Scientist: The target is the excisionase from Bacilli: MKVILARTIELPQAWMAKDEAIVYFGYRLHKPLFQKLLKEFKEHKDYKDGYRLVTSNLPIINIQLFDKFLIWREKNKYKINK
The starting antibody Fv, with heavy chain (HC) and light chain (LC) each numbered sequentially, is: VH: EVQLVESGGGLVKPGGSLKLSCAASGFTFSEHYMSWVRQTPEKRLEWVAMIEMGGSSKYYPDSVKGRFTISRDNAKNTLYLQMSSLRSEDTAMYYCARQRMRLLLYYWGQGTLVTVSS VL: DIQMTQSPASQSASLGESVTITCLASQTIKNRLAWYQQKPGKSPQLLIYAASLLADGVPSRFSGSGSGTKFSFKISSLQAEDFVSYYCQQMLEPPLTFGGGTKLEIK

Computed backbone of the complex, before any changes:
């Protein structure tokens, strides 16, 4: 069963299976890093709704929320390291 | 703030070589795919190279394969494009770009001009 | 290689009007399409990714739609700063390829 991508007129959101997302975001050669990022994403107060299990074997990721999470993480990581 | 500053452009004769540099700041350089994209005098945009974050995989279109080499120095936060066997059709503004989502060219530098002319 | 055919190459319009620009892919690219704006003397700037998602800070008068092989980019209520050039790019697979561009001119 395919995940149905919900799109709104003003800000359509797209969902992607986890296995497709790892390629889409460029982590195919860096799977341990992706799993770390995904764990942080699932536990993030503001972005955790971007992860869902359609079935126990079909995790899906909201690509816009995951991207916003990565931007948030970069800003906080860079700020701390400065 | 993300900054990408290209350098190394100039006038070069056909058959010559040139090495472009892109100094990166404001982000963790070693965690991002990087690309070079050029814009011809006719305003066409052409992707010319991509390198993965660790530097182990490099990608080129057929038009530059064998003549251009992308590389990165993650310790110096610098991206490079070594160009050889230059042709007049390589004349363009060359942009350094930081990617998101592997193939999205999100942040662009201001470019460095390469002119290949007799 | 995936070829991107962008039309029109140029378009005239008045302030406050709406315009639509089209990109056709030579094969399906799913929703893997980006739209860029380029002002004279500047580098391209991302407006839309994944066919329809606005990049951060992009005004809502910009929109995108389509999937598969046919994609549309629309600017509603044209502002003076919108009369510049626009490009599509497929983001499915290397080699990354761009449309030929559209120059939007004030009538």
């Amino acid at each position: 069963m395919k995940v149905i991508l919900a799109r709104t007129i003003e800000l359509p959101q797209a969902w992607m299976a986890k296995d497709e997302a790892i390629v889409y975001f460029g982590y195919r050669l860096h799977k341990p890093l992706f799993q770390k990022l995904l764990k942080e994403f699932k536990e993030h107060k503001d972005y955790k709704d971007g992860y869902r299990l359609v079935t126990s074997n079909l995790p899906i990721i909201n690509i816009q929320l995951f991207d916003k999470f990565l931007i948030w993480r970069e800003k906080n990581k860079y700020k701390i390291n400065k | 703030e993300v900054q990408l500053v290209e350098s190394g452009g100039g006038l070069v004769k056909p058959g010559g070589s040139l090495k472009l540099s892109c100094a990166a700041s404001g982000f963790t350089f070693s965690e991002h795919y990087m690309s070079w994209v050029r814009q011809t005098p006719e305003k066409r945009l052409e992707w010319v190279a991509m390198i993965e974050m660790g530097g182990s995989s490099k990608y080129y279109p057929d038009s530059v394969k064998g003549r251009f080499t992308i590389s990165r120095d993650n310790a110096k936060n610098t991206l490079y494009l070594q160009m050889s066997s230059l042709r007049s059709e390589d004349t363009a503004m060359y942009y350094c770009a930081r990617q998101r989502m592997r193939l999205l060219l999100y942040y662009w530098g201001q470019g460095t001009l390469v002119t290949v002319s007799s | 290689d995936i070829q991107m055919t962008q039309s029109p190459a140029s378009q005239s319009a008045s302030l406050g009007e709406s315009v639509t620009i089209t990109c056709l892919a030579s094969q399906t690219i799913k929703n893997r399409l980006a739209w860029y704006q380029q002002k004279p003397g500047k580098s391209p700037q991302l407006l839309i990714y994944a066919a329809s998602l606005l990049a951060d800070g992009v005004p809502s008068r910009f929109s995108g739609s389509g999937s598969g092989t046919k994609f549309s980019f629309k600017i509603s209520s044209l502002q003076a700063e919108d009369f510049v050039s626009y490009y599509c790019q497929q983001m499915l697979e290397p080699p990354l390829t761009f449309g030929g561009g559209t120059k939007l001119e004030i009538k």

Colleague: All structures and binding outcomes here are computed predictions, not measurements.

Scientist: What do HC F27H and HC Q99N do?

Colleague: This candidate scores above the start and becomes the template. In CDR-H1, F27 rests against target E74, whereas H27 lies against target Y78 and hydrogen-bonds to it through its own backbone. LC L53 also picks up target Q64. HC 99 makes no lasting contact either way, though neither edit is isolated.

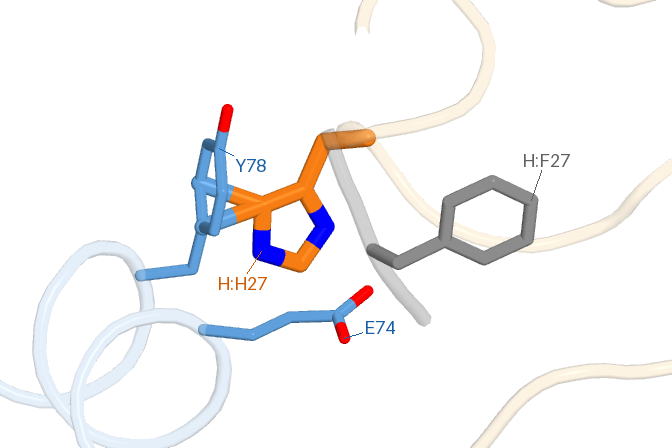
HC F27H near target E74 and Y78, with the old side chain gray, the new one orange and target residues blue. The close-ups each come from a single predicted structure, whose polar contacts are dashed; a bond that most other predictions lack is treated as absent in the text.

Scientist: And LC S52N, in CDR-L2?

Colleague: It scores level with the template, so serine stays. Its hydrogen bond to target Q13 disappears with asparagine, suggesting that bond is dispensable.

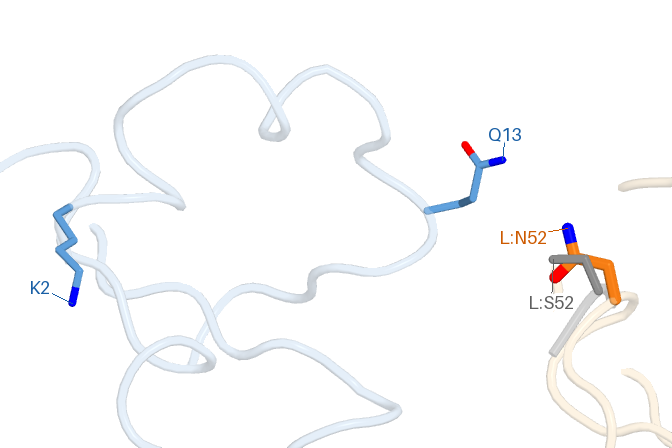
LC S52N with target K2 and Q13.

Scientist: What about HC M53F with HC M101Q?

Colleague: The pair scores above the template, and both edits carry forward. In CDR-H2, M53 touches target H30, while the F53 ring also reaches Y27. In CDR-H3, Q101 keeps methionine's packing on target Y24, F25 and D67, and its amide adds hydrogen bonds to Y24 and D67. Either edit could account for the gain.

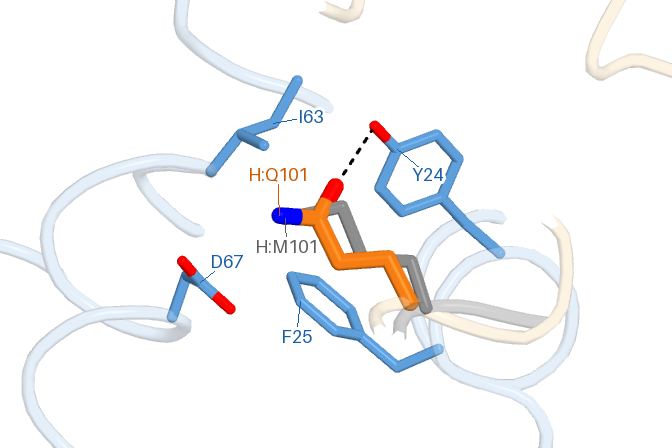
HC M101Q with target Y24, F25, I63 and D67.

Scientist: How does HC L105P fare?

Colleague: It ties with the template and is not kept. Neither residue holds a contact with the target. Elsewhere, gains and losses may cancel: LC D56 forms a salt bridge with target K68, for example, while HC Q101 loses its hydrogen bond to target Y24.

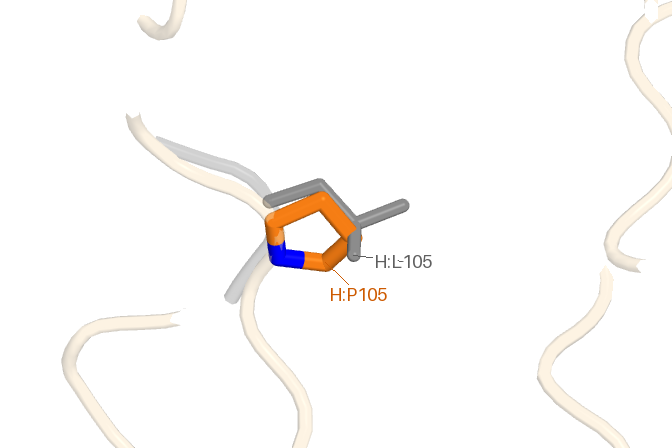
HC L105P, with no target residue close enough to draw.

Scientist: Suppose we combine HC T28S and LC D56Y?

Colleague: There is no real change, and the template stands. S28 still touches target E74 but lacks threonine's hydrogen bond, and HC R98 loses its salt bridge there too. D56 only grazes target K68 and I71, and tyrosine finds no stable partner. These contacts seem to matter little.

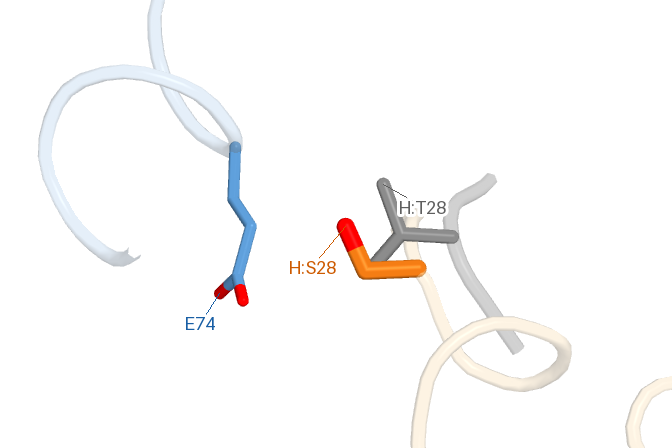
HC T28S beside target E74.

Scientist: What happens with HC Q101I and LC R32K?

Colleague: That candidate scores far below the template. Isoleucine still packs on target Y24 and F25 but cannot make glutamine's hydrogen bonds. In CDR-L1, K32 keeps arginine's contact with target Y24 but not its salt bridge to E20, and LC K30 loses its bridge to E20 as well. Either set of polar losses could be responsible.

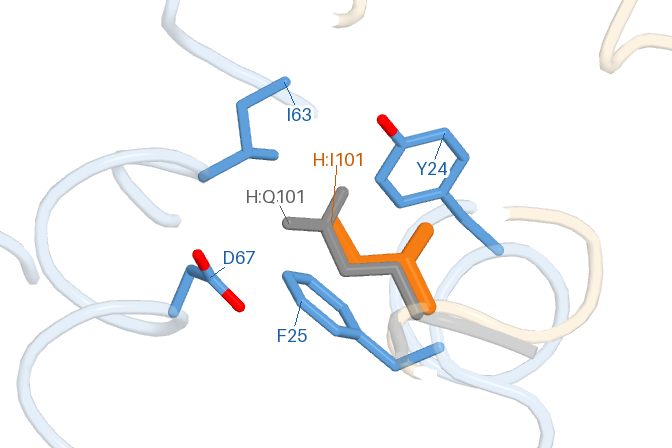
HC Q101I with target Y24, F25, I63 and D67.

Scientist: And HC R98Y, in CDR-H3?

Colleague: It scores about even, so arginine remains. The salt bridge to target E74 becomes a hydrogen bond, and HC T28 loses contact with E74. A positive charge appears optional here.

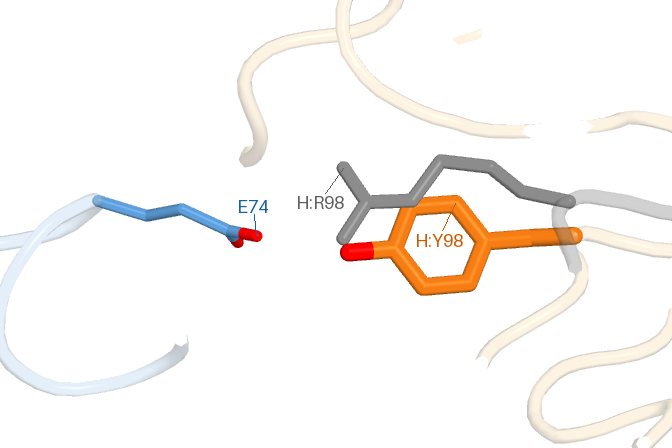
HC R98Y beside target E74.

Scientist: What about HC Q101K with LC A51S?

Colleague: Together they score far below the template. No reliable binding pose emerges, so the new contacts are unknown. A51 only brushes target Q13, whereas Q101 is closely engaged with target Y24, F25 and D67. Lysine's charge may suit that partly aromatic site poorly, but the edits are not separated.

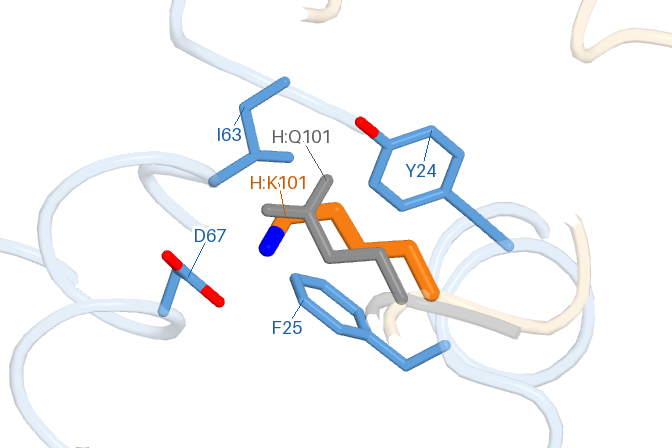
HC Q101K with target Y24, F25, I63 and D67.

Scientist: What does LC Y49L do, in the framework?

Colleague: On its own, it scores far below the template. Tyrosine just skims target Y24, I63, Q64 and D67. Leucine holds none of these, and LC L53 loses target I63. Such light contacts hardly explain the drop; perhaps the ring also supports the neighboring binder loops.

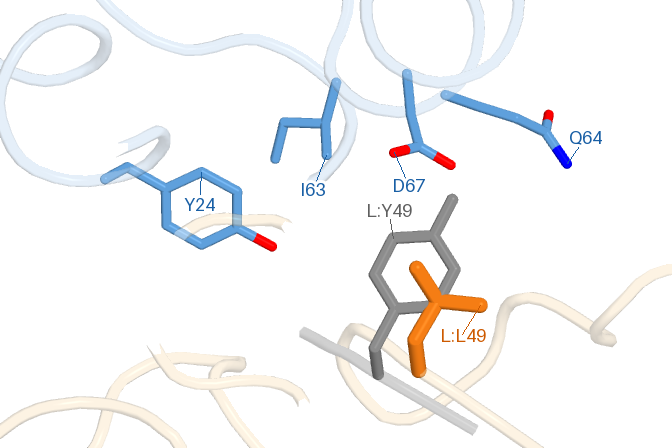
LC Y49L with target Y24, I63, Q64 and D67.

Scientist: And HC Q101F?

Colleague: This scores below the template. Phenylalanine packs on the same target residues, Y24, F25 and D67, but loses the hydrogen bonds to Y24 and D67. A new backbone bond from HC R102 to target Y24 does not make up the difference. As a single edit, it suggests that glutamine's amide matters beyond filling space.

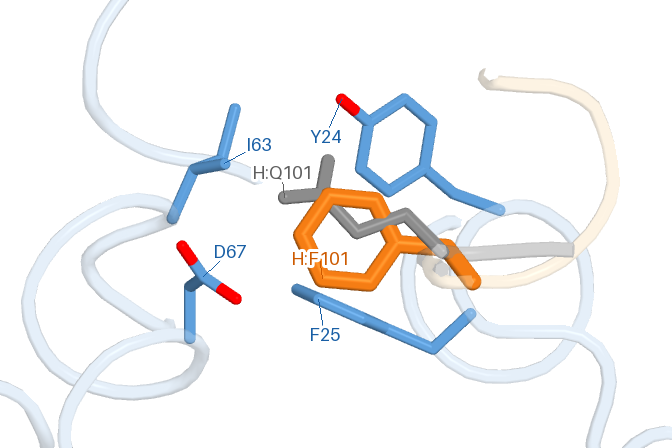
HC Q101F with target Y24, F25, I63 and D67.

Scientist: How about HC R100L with LC R32K?

Colleague: The candidate scores far below the template, and its placement on the target is uncertain. In the template, R100 forms a salt bridge with target D67 and lies against I71, while R32 pairs with target E20. Leucine cannot supply the charge, and lysine lacks arginine's broad guanidinium group. Either change might undermine the interface.

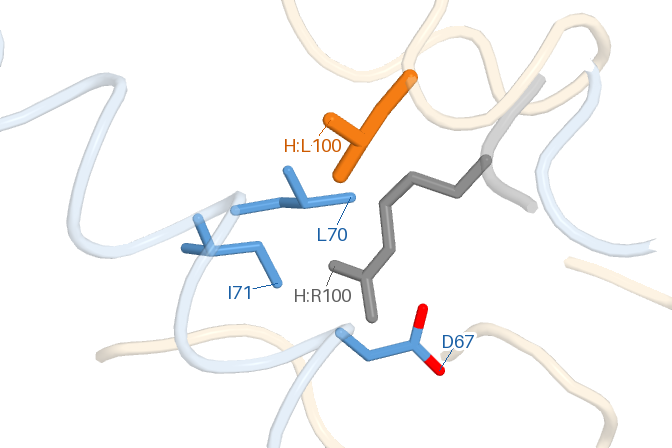
HC R100L with target D67, L70 and I71.

Scientist: What comes of HC Y33N, in CDR-H1?

Colleague: It scores above the template and replaces it. Tyrosine packs on target G26 and hydrogen-bonds to its backbone, while asparagine makes no lasting contact. However, HC R102 gains a backbone-to-backbone hydrogen bond with target Y24, and LC R32 packs against target E20. Other contacts go, including HC E52's bond to target H30. Removing the ring may let the loops settle better, though the contacts don't establish that.

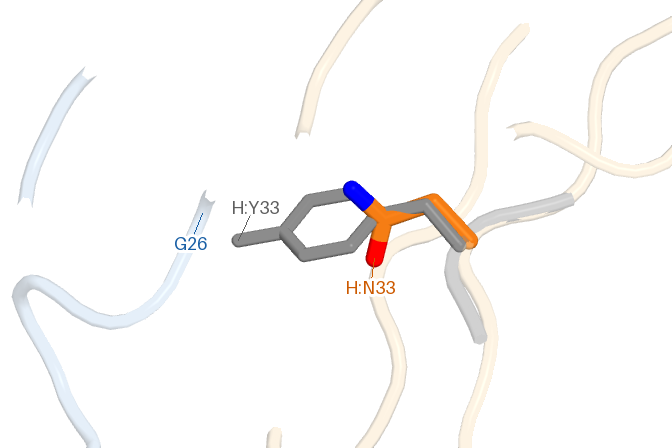
HC Y33N beside target G26.

Scientist: And HC F53M with LC R32D?

Colleague: These score far below the new template. Methionine retains phenylalanine's contacts with target Y27 and H30. Aspartate loses arginine's salt bridge to target E20 and scarcely reaches Y24, while LC K30 also loses E20. Placing an acid near that glutamate is the likelier cause, though it isn't isolated.

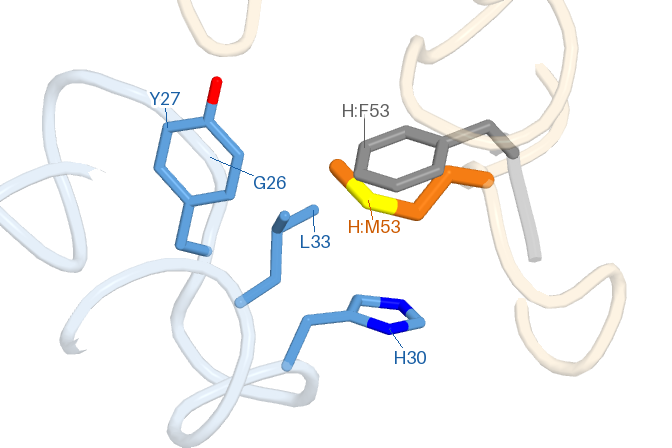
HC F53M with target G26, Y27, H30 and L33.

Scientist: What about LC R32F and LC Y49P?

Colleague: This pair scores far below the template, with no dependable pose. Phenylalanine cannot replace arginine's salt bridge to target E20. Proline removes the ring near target Y24 and Q64 and may distort the framework. Either could be enough.

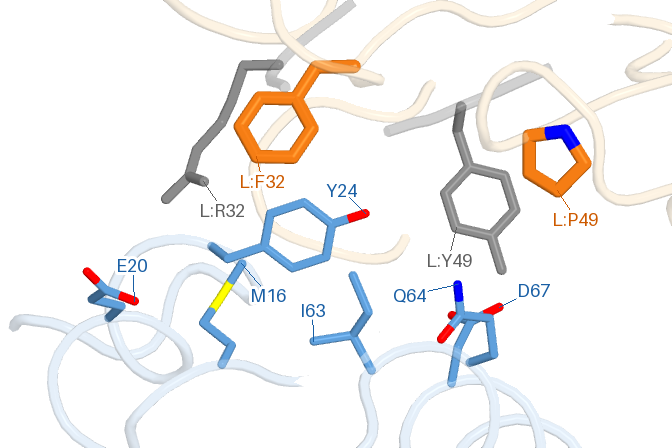
LC R32F and LC Y49P with target M16, E20, Y24, I63, Q64 and D67.

Scientist: And HC E31W with LC L53H?

Colleague: The result scores far below the template. E31 forms a salt bridge with target K77, whereas tryptophan rests on target L33. L53 packs on target I63 and Q64, whereas histidine touches A14. HC R102's backbone bond to target Y24 also goes. Both edits give up their original partners, so the cost cannot be assigned to one.

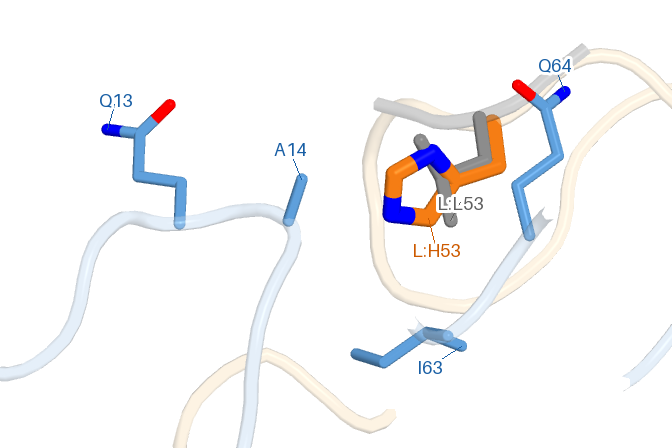
LC L53H with target Q13, A14, I63 and Q64.

Scientist: Which design comes out best overall?

Colleague: The one carrying HC F27H, Y33N, M53F, Q99N and M101Q scores far above the start, with a confidently predicted interface: VH: EVQLVESGGGLVKPGGSLKLSCAASGHTFSEHNMSWVRQTPEKRLEWVAMIEFGGSSKYYPDSVKGRFTISRDNAKNTLYLQMSSLRSEDTAMYYCARNRQRLLLYYWGQGTLVTVSS VL: DIQMTQSPASQSASLGESVTITCLASQTIKNRLAWYQQKPGKSPQLLIYAASLLADGVPSRFSGSGSGTKFSFKISSLQAEDFVSYYCQQMLEPPLTFGGGTKLEIK

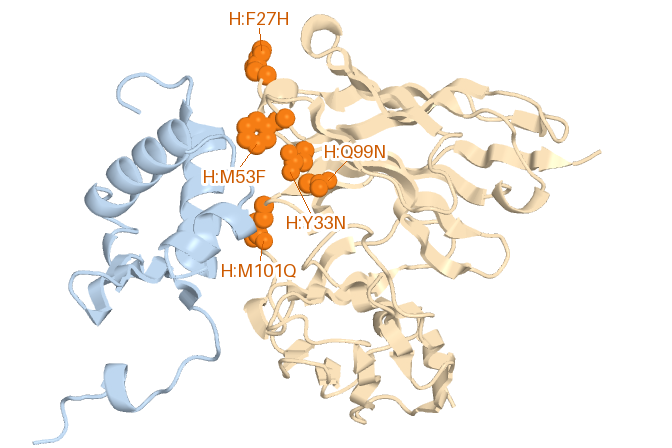
The final complex, with the target pale blue, the binder pale orange and side chains that differ from the start as orange spheres.

Scientist: So what does this target want from a binder?

Colleague: The predictions favor packing combined with polar pairing around target Y24, F25, D67 and E20. Single edits support glutamine over phenylalanine at HC 101, tyrosine over leucine at LC 49, and the smaller asparagine over tyrosine at HC 33.

Paired edits suggest, less firmly, keeping arginines at LC 32 and HC 100 for target E20 and D67, glutamate at HC 31 for target K77, and leucine at LC 53 for target I63 and Q64. Rings at HC 27 and HC 53 appear to suit target Y78 and Y27, respectively.

Contacts with target E74, and LC 52's bond to target Q13, look more forgiving. The predictions argue against losing the amide at HC 101 or the ring at LC 49, and every candidate that replaces LC R32, even with lysine, scores far below its template, though always alongside another edit.